Interviewer: The target is a bacterial host attachment protein, possibly one domain of it, and the starting binder is an 84-residue minibinder.
Target sequence: MKDSLMMLIIVSNSTTCRLYRYHHNEHPPLVRLQEINHPENKLKISELVSDKSGHYDASPNNQGSYSPPHDPKEVAIDNFTQEIAHILHQAHTHNGYKKCVLIAPPRIAGLLAQHFNKPDQAFVTQTIKKDIVHLPDHELLDFIEAHLKN
Starting binder: GPPELSEADEQIMFEGFKAQAARYARENKGRPLTPEERARADALMRRLFAAYIRERGLTEFTDADFEELMPEVLAEINELLERQ

Here is the predicted structure of the unmutated complex.
């Protein structure tokens, strides 16, 4: 019964992803497992000030569902969201978690969803579109318990 | 006391490490691995990662941990791939 209530929580923005295990009856109920940082996404901002030629040629025909970004910073963010989607897929297929909650700004949440297959989309039972990855864990816990759907 | 990690929790930590390692290889123009080479490298990485976590009693894997572990992993993978 306790195992059936385990939840994976992914909190991300364009540069940072934190992965947590959550269970209301555990002590502590929220456990941070991993933090992944891509600081080069911020470094690309400083390069944009000096060089605006960030075009990345995408395939002219992407079948209408997804177009790869042209801008190198956009490419880096897309690669990051692919990494996160892969981790979610592995968590799902290893059967250690019953469901996943995703918390990310609207653009990042949208990019992640584009990388999910259909079973992984169902594994993500709630998406909260906010940029709160840097909240201290105790504030994140309060947020989660106030906003999670049962 | 510190939280007890399940095998699933450790798998998530390992998948995060693998994602960072794959990104590192792309940025350093590492050659693509065959499926057999990838499987051998993954098994080696899992062993080294698990030992690293256990030796330090970690409940979280951070960028500092990645910076410490990754050079050792690269050295071992390179030796593995150079052996026929």
């Amino acid at each position: 019964m306790k195992d059936s209530l385990m939840m994976l929580i992914i909190v991300s923005n364009s540069t940072t992803c934190r992965l947590y295990r959550y269970h209301h009856n555990e002590h502590p109920p929220l456990v941070r497992l991993q933090e992944i940082n891509h600081p080069e996404n911020k470094l690309k901002i400083s390069e944009l000030v000096s060089d605006k030629s960030g075009h990345y040629d995408a395939s002219p025909n992407n079948q209408g569902s997804y177009s790869p970004p042209h801008d190198p910073k956009e490419v880096a963010i897309d690669n990051f969201t692919q990494e996160i989607a892969h981790i979610l897929h592995q968590a799902h297929t290893h059967n250690g978690y019953k469901k996943c909650v995703l918390i990310a700004p609207p653009r990042i949440a949208g990019l992640l969803a584009q990388h999910f297959n259909k079973p992984d989309q169902a594994f993500v039972t709630q998406t909260i579109k906010k940029d709160i990855v840097h909240l201290p864990d105790h504030e994140l816990l309060d947020f989660i318990e106030a906003h999670l759907k049962n | 006391g510190p939280p007890e990690l399940s095998e699933a929790d450790e798998q998530i930590m390992f998948e995060g490490f693998k994602a960072q390692a794959a990104r590192y290889a792309r940025e350093n123009k590492g050659r693509p691995l065959t499926p057999e080479e990838r499987a051998r490298a993954d098994a080696l990485m899992r062993r080294l990662f698990a030992a690293y976590i256990r030796e330090r009693g970690l409940t979280e894997f951070t960028d500092a941990d990645f910076e410490e572990l990754m050079p050792e992993v690269l050295a071992e993978i390179n030796e593995l791939l150079e052996r026929q």
How does the starting design sit?

Designer: Its helix 1 carries most of the predicted interface. The binder's D9 forms a salt bridge with the target's R21 and a hydrogen bond to the target's Y97, while the binder's I12 packs among the target's L19, I87, A91 and Y97. Further along, the binder's A19 meets the target's E83, and R23 reaches H38 and E40. A second patch comes from a loop: the binder's E60 pairs with the target's R32, and F61 sits on Q34, with its backbone bonded to the backbone of L33. All of this, structures and rankings alike, is modelled by computer; no experiment has checked it.

Interviewer: I'm tempted to drop E15Q from the panel. Would that mean missing a better binder?

Designer: No, it is predicted to bind about the same, so the starting design stays the running best. On helix 1, E15 packs against the target's Q90. Q15 keeps that contact and adds I87. The lost charge probably matters little because E15 has no salt bridge here.

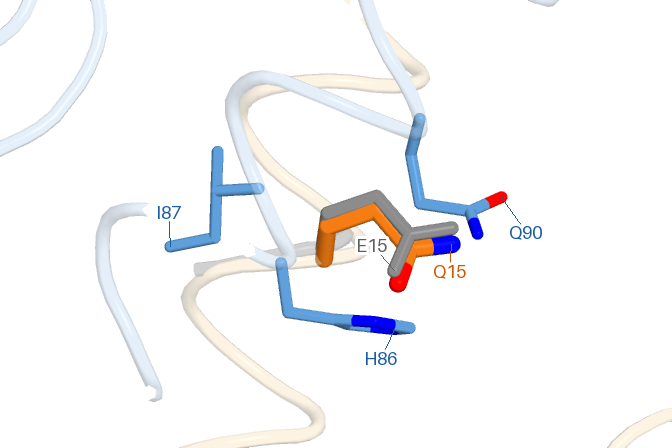
E15Q, with the old side chain in gray, the new one in orange, and the target's H86, I87 and Q90 in blue. Here and below, any dashes link polar atoms that lie close in one sampled model; only those that persist from model to model count as bonds in the text.

Interviewer: Identify the impact of M13W, made together with E15Q, on the binding strength of this binder.

Designer: Predicted binding strength decreases, and by a lot; the running best is unchanged. M13, on helix 1, packs on the target's L33, and its backbone bonds to Q34. With both substitutions, the model no longer settles on a reliable placement. E15Q alone is close to neutral, so M13W is the likely cause, perhaps because tryptophan is too bulky here.

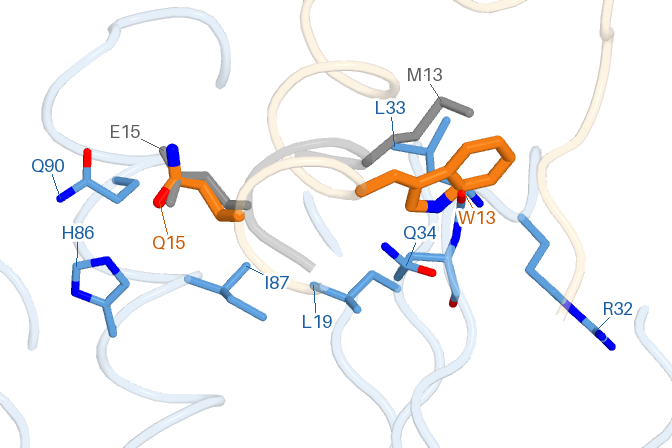
E15Q and M13W laid onto the earlier design's pose, near the target's L33, Q34, I87 and Q90.

Interviewer: Gain, loss or no change from E60Q?

Designer: No change, by prediction, and the running best stays. In its loop, E60 pairs with the target's R32 but also lies near E35, which has the same charge. Q60 still packs on R32 and adds L33. Losing an attraction and a repulsion together may roughly cancel out. Elsewhere, the binder's R23 loses its contacts with H38, while P3 gains P28.

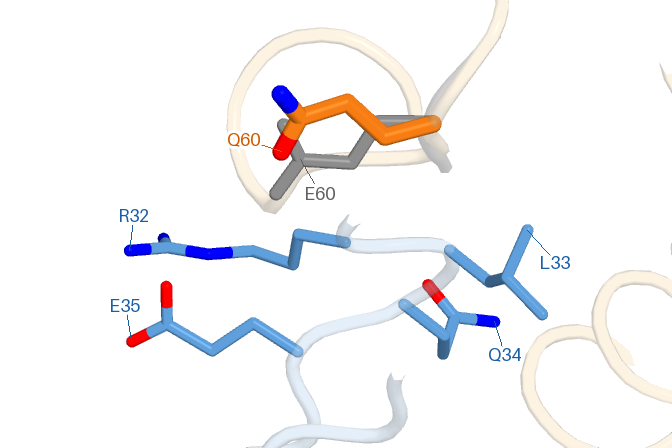
E60Q beside the target's R32, L33, Q34 and E35.

Interviewer: I'm tempted to drop the variant with Q11H, M13F and F17L. Would that mean missing a better binder?

Designer: No, drop it; predicted binding falls sharply. All three sit on helix 1. Q11 packs on the target's H94, M13 on L33, and F17 only grazes Q34. The variant has no dependable pose, so there are no new contacts to read. Position 13 is again involved, but the three substitutions can't be separated.

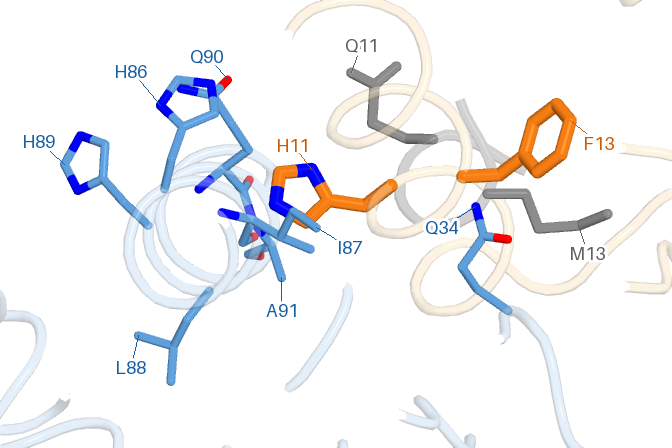
Q11H and M13F laid onto the earlier design's pose, near the target's Q34, I87, Q90 and A91.

Interviewer: Identify the impact of A8S and I12S, made together, on binding strength.

Designer: Predicted binding strength decreases greatly, and the running best holds. A8 packs on the target's G96 and Y97, and I12 fills a largely nonpolar area formed by L19, I87, A91 and Y97. Both become serine, and the modelled pose is lost. Swapping isoleucine for a small polar side chain probably suits that area poorly, though A8S may share the blame.

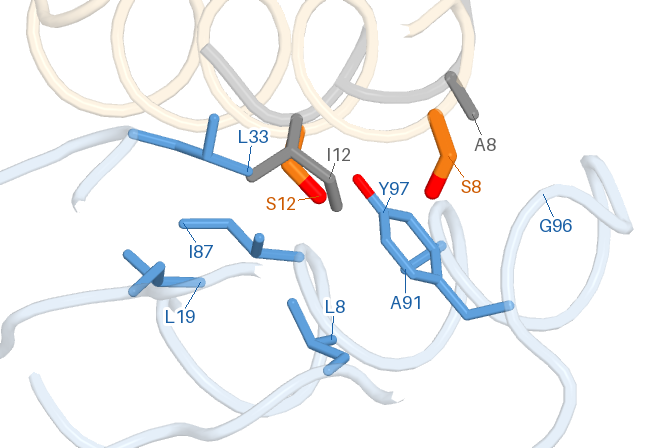
A8S and I12S laid onto the earlier design's pose, near the target's L19, I87, A91, G96 and Y97.

Interviewer: Gain, loss or no change from E4L, E15K and F61L together?

Designer: Loss, and a large one, by prediction; nothing is carried forward. In the running best, E4's backbone bonds to the target's R21, E15 packs on Q90, and F61 packs on Q34. The variant finds no trustworthy position on the target. Nothing here shows which of the three is responsible.

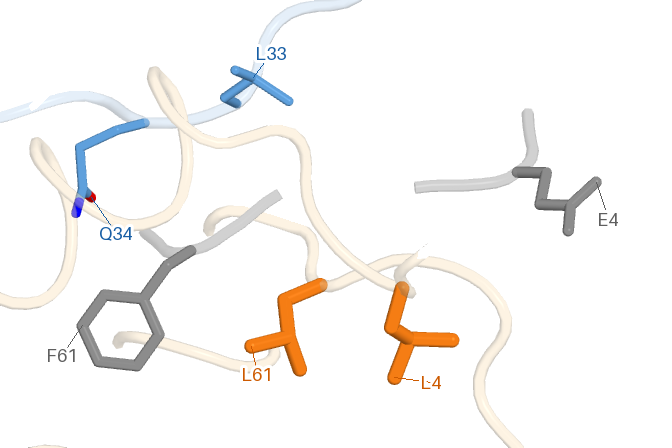
E4L and F61L laid onto the earlier design's pose, with the target's L33 and Q34.

Interviewer: I'm tempted to drop the variant combining D9E, E15Q and R23K. Would that mean missing a better binder?

Designer: No, drop it; binding is predicted to be far weaker. D9 makes a salt bridge with the target's R21 and hydrogen bonds to Y97, while R23 contacts H38 and pairs with E40. Placement becomes unreliable even though D9E and R23K each keep their charge, so charge alone may not be enough. Since E15Q by itself is about neutral, suspicion falls on the other two.

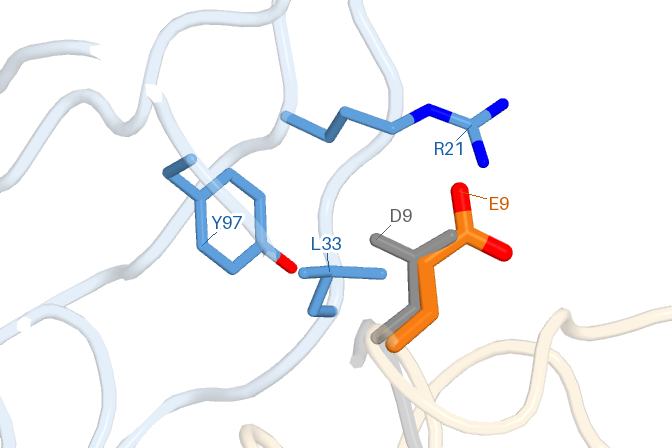
D9E laid onto the earlier design's pose, near the target's R21, L33 and Y97.

Interviewer: Identify the impact of E15S, G16Y and D63Y, introduced together, on binding strength.

Designer: Binding strength is predicted to decrease severely, so the running best stands. G16 lies close to the target's Q34, I36 and I87 with only slight contact, and D63, on helix 3, hydrogen-bonds to N37. No steady pose survives. Putting a large tyrosine where glycine has no side chain is a plausible problem, but D63Y is just as large a change.

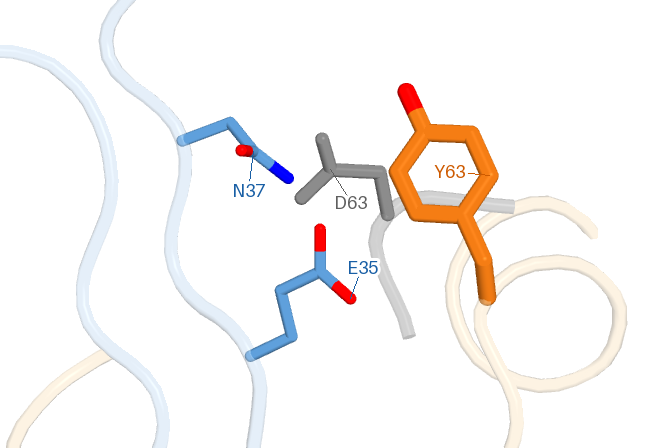
D63Y laid onto the earlier design's pose, near the target's E35 and N37.

Interviewer: Gain, loss or no change from E60A with F61N?

Designer: Loss, again large in the predictions, and the running best stays put. This time there is a pose to inspect. A60 gives up the salt bridge with the target's R32 and packs on V31. N61 merely brushes R32, losing F61's packing on Q34 and its backbone bond to L33. Because E60Q also removes the charge at little cost, F61N looks the more likely culprit, though it isn't isolated.

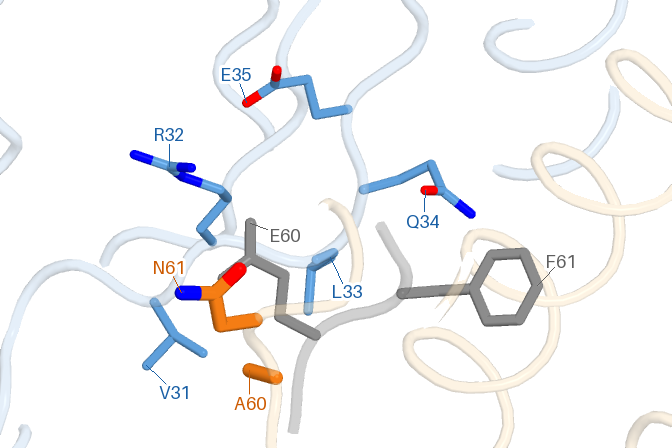
E60A and F61N beside the target's V31, R32, L33, Q34 and E35.

Interviewer: I'm tempted to drop A19V from the panel. Would that mean missing a better binder?

Designer: Yes, keep it; it is predicted to bind better and becomes the running best. On helix 1, A19 touches the target's E83, and V19 adds I87. The larger nonpolar side chain probably gives I87 a better partner. Elsewhere, the binder's R23 now hydrogen-bonds to the backbone of N37, and P3 gains P28.

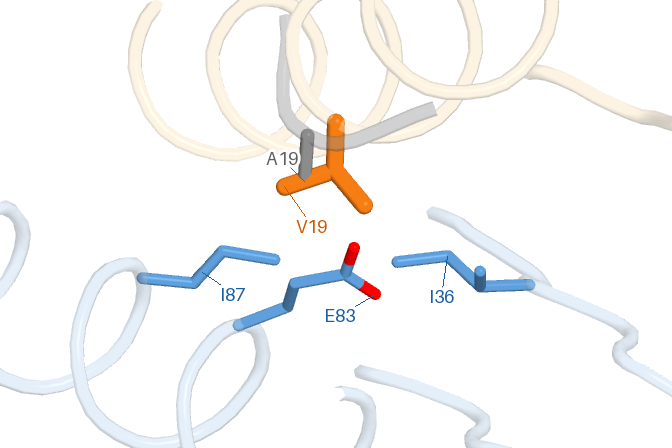
A19V beside the target's I36, E83 and I87.

Interviewer: Identify the impact of E15A, made on this new running best, on binding strength.

Designer: Predicted binding strength is unaffected, so V19 is kept and E15 stays. In this background, E15 hydrogen-bonds to the target's H86 and packs on I87 and Q90. A15 keeps both packing contacts but can't make the side-chain hydrogen bond, which suggests that bond adds little.

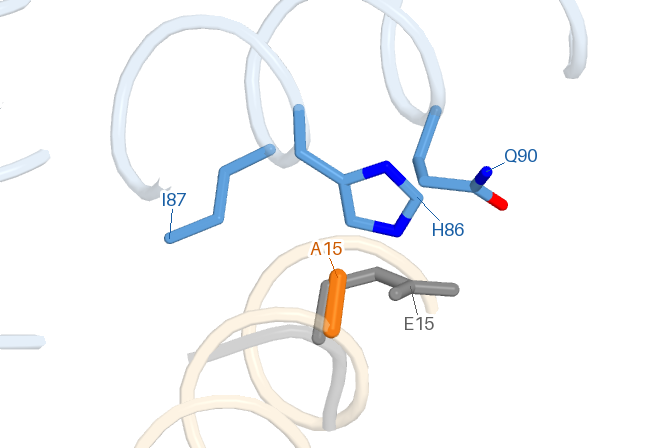
E15A beside the target's H86, I87 and Q90.

Interviewer: Gain, loss or no change from E60K?

Designer: Loss, a plain one, in the predictions; the running best is unchanged. K60 still packs on the target's R32 and L33, but the salt bridge with R32 is gone and two positive charges now face each other. Neutral Q60 is tolerated, so the added positive charge is probably what hurts.

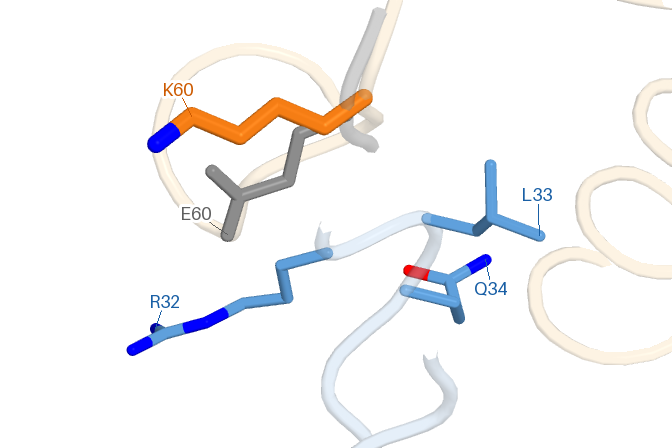
E60K beside the target's R32, L33 and Q34.

Interviewer: I'm tempted to drop the variant with S6D and D9E. Would that mean missing a better binder?

Designer: No, drop it; predicted binding collapses. S6, in the loop before helix 1, only skims the target's R21, whereas D9 is bonded to both R21 and Y97. The model loses confidence in any placement. This is D9E's second appearance in a failing group, which hints that the longer acid fits badly, but S6D could contribute.

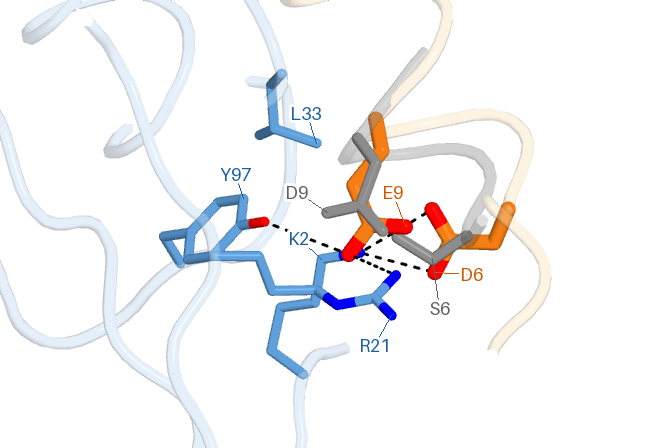
S6D and D9E near the target's K2, R21, L33 and Y97.

Interviewer: Identify the impact of M13S and R26I, made together, on binding strength.

Designer: Binding strength decreases markedly, according to the model, and neither substitution is kept. M13 packs on the target's L33, and R26 forms a salt bridge with E83. Isoleucine can't make that charged pair, and serine offers far less nonpolar surface than methionine. Either could matter; with no stable pose, the contacts can't say which.

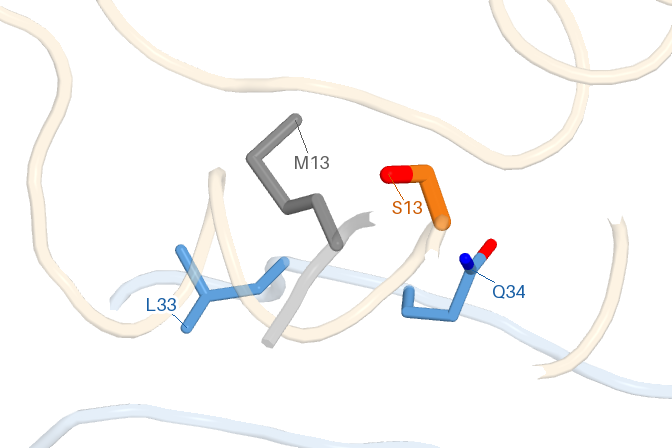
M13S laid onto the earlier design's pose, near the target's L33 and Q34.

Interviewer: Gain, loss or no change from M13K plus E15F?

Designer: Loss, and a large one, as modelled. The running best survives once more. M13K places a charge near the target's L33, a poor match for a nonpolar neighbor. E15F puts a bulky ring where glutamine and alanine are tolerated. The pose is unreliable, and the two effects remain tangled.

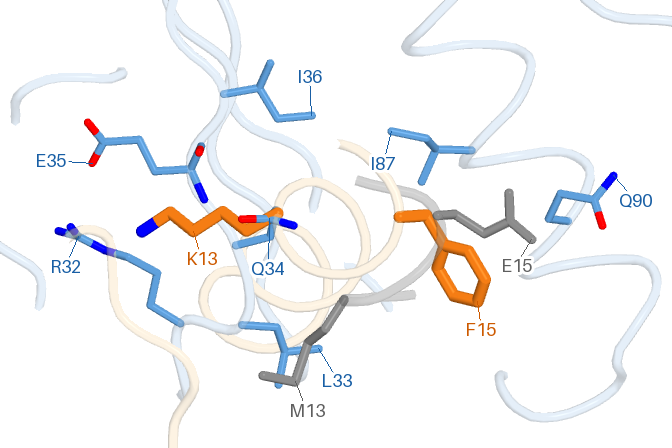
M13K and E15F laid onto the earlier design's pose, near the target's L33, Q34, I87 and Q90.

Interviewer: I'm tempted to drop the variant with L5N and V19A. Would that mean missing a better binder?

Designer: No, drop it; binding is predicted to decline steeply. V19A simply reverses the earlier gain, giving up the target's I87. L5 grazes R21 and L33, and N5 has no lasting contact. The binder also loses P3's packing on V31 and the backbone bonds from E4 to R21 and from D9 to Y97. V19A alone would only restore the starting design, so L5N probably accounts for much of the extra damage.

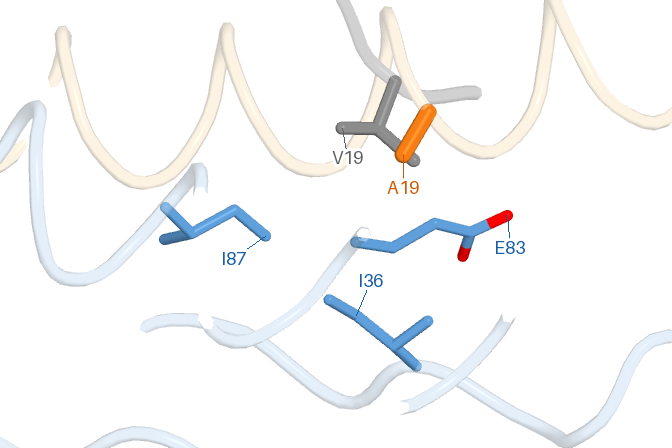
V19A beside the target's I36, E83 and I87.

Interviewer: Identify the impact of Q11E, I12V and E15Q, made together, on binding strength.

Designer: Binding strength increases, by prediction, and all three join the running best. E11 still packs on the target's H94. V12 keeps L19 and Y97, gives up I87 and A91, and gains L33. Q15 holds the same contacts as E15. E15Q is about neutral in the starting design, so Q11E and I12V are likelier sources, but the gain can't be divided between them. It comes even though M13's backbone bond to Q34 is lost.

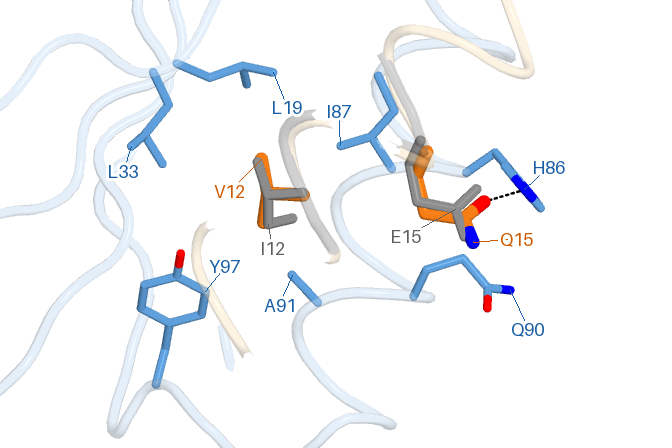
I12V and E15Q beside the target's L19, L33, I87, Q90, A91 and Y97.

Interviewer: Gain, loss or no change from E11L and E60L?

Designer: Loss, of plain size, in the predictions, so both glutamates stay. L11 still packs on the target's H94. L60 packs on R32 and Q34 but can't form the salt bridge with R32. The whole pose shifts, and F61's backbone bond to L33 and Q15's bond to H86 disappear. Removing two charged side chains may be unhelpful here, but their shares are unknown.

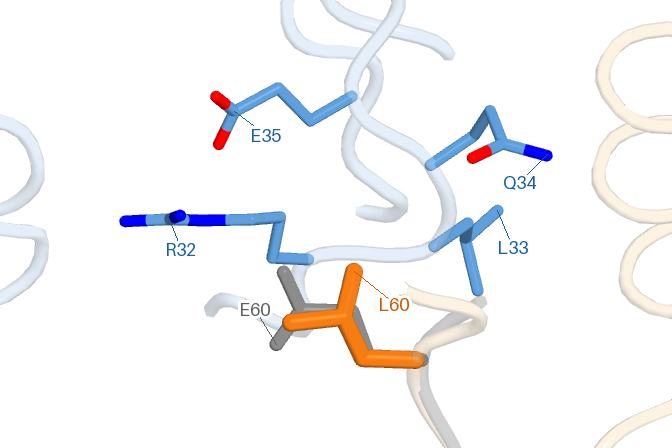
E60L beside the target's R32, L33, Q34 and E35.

Interviewer: I'm tempted to drop the variant with P3V and D63N. Would that mean missing a better binder?

Designer: Yes, keep it; it is predicted to bind better, and both substitutions are carried forward. V3 packs on the target's P28 and V31, just as P3 does. N63 barely meets N37, losing D63's hydrogen bond. Meanwhile, M13's backbone bond to Q34 returns, and the binder's Q20 moves from bonding with Q34 to packing on I36. These contacts don't clearly explain the gain or show which substitution drives it.

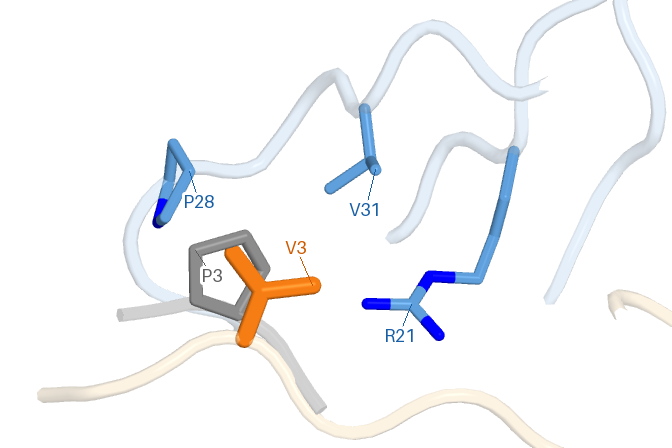
P3V beside the target's R21, P28 and V31.

Interviewer: So which design is the overall best?

Designer: That last variant. It carries P3V, Q11E, I12V, E15Q, A19V and D63N, and it is predicted to bind far better than the starting design, with a confident modelled interface.
Final binder: GPVELSEADEEVMFQGFKVQAARYARENKGRPLTPEERARADALMRRLFAAYIRERGLTEFTNADFEELMPEVLAEINELLERQ

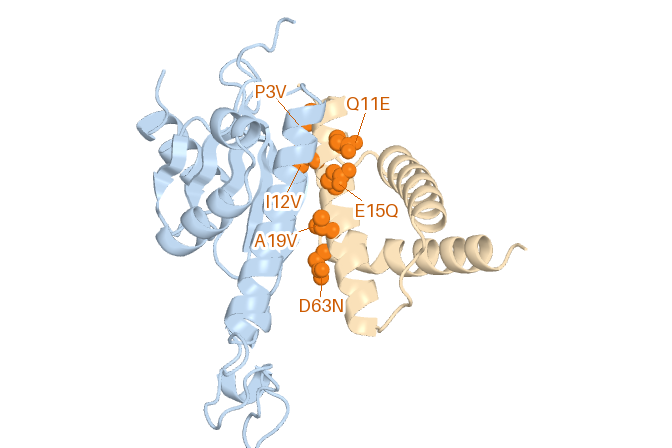
The whole final complex, with the target in pale blue, the binder in pale orange, and the side chains that differ from the start as orange spheres.

Interviewer: What does this target want from a binder?

Designer: The predictions favor a helix that is nonpolar at its center and charged at selected points. Position 12 wants a nonpolar side chain facing the target's L19, L33 and Y97: valine appears in a gain, serine in a failure. Position 19 gives the clearest lesson, since valine alone beats alanine by reaching I87. Methionine is the safest choice at 13, where tryptophan, phenylalanine, serine and lysine all appear in failures, and only tryptophan's is close to isolated.

Aspartate at 9 suits the target's R21 and Y97, and glutamate is a doubtful replacement. Arginines at 23 and 26 can pair with E83. Position 15 is forgiving, accepting glutamine or alanine. Glutamate at 11, beside H94, is promising but unproven on its own.

In the loops, keep F61 against Q34 and L33. At 60, glutamate or glutamine is favored; avoid lysine facing R32. Leucine at 5 seems worth keeping, and valine at 3 is reasonable against P28 and V31, though its own benefit is not separated from that of D63N.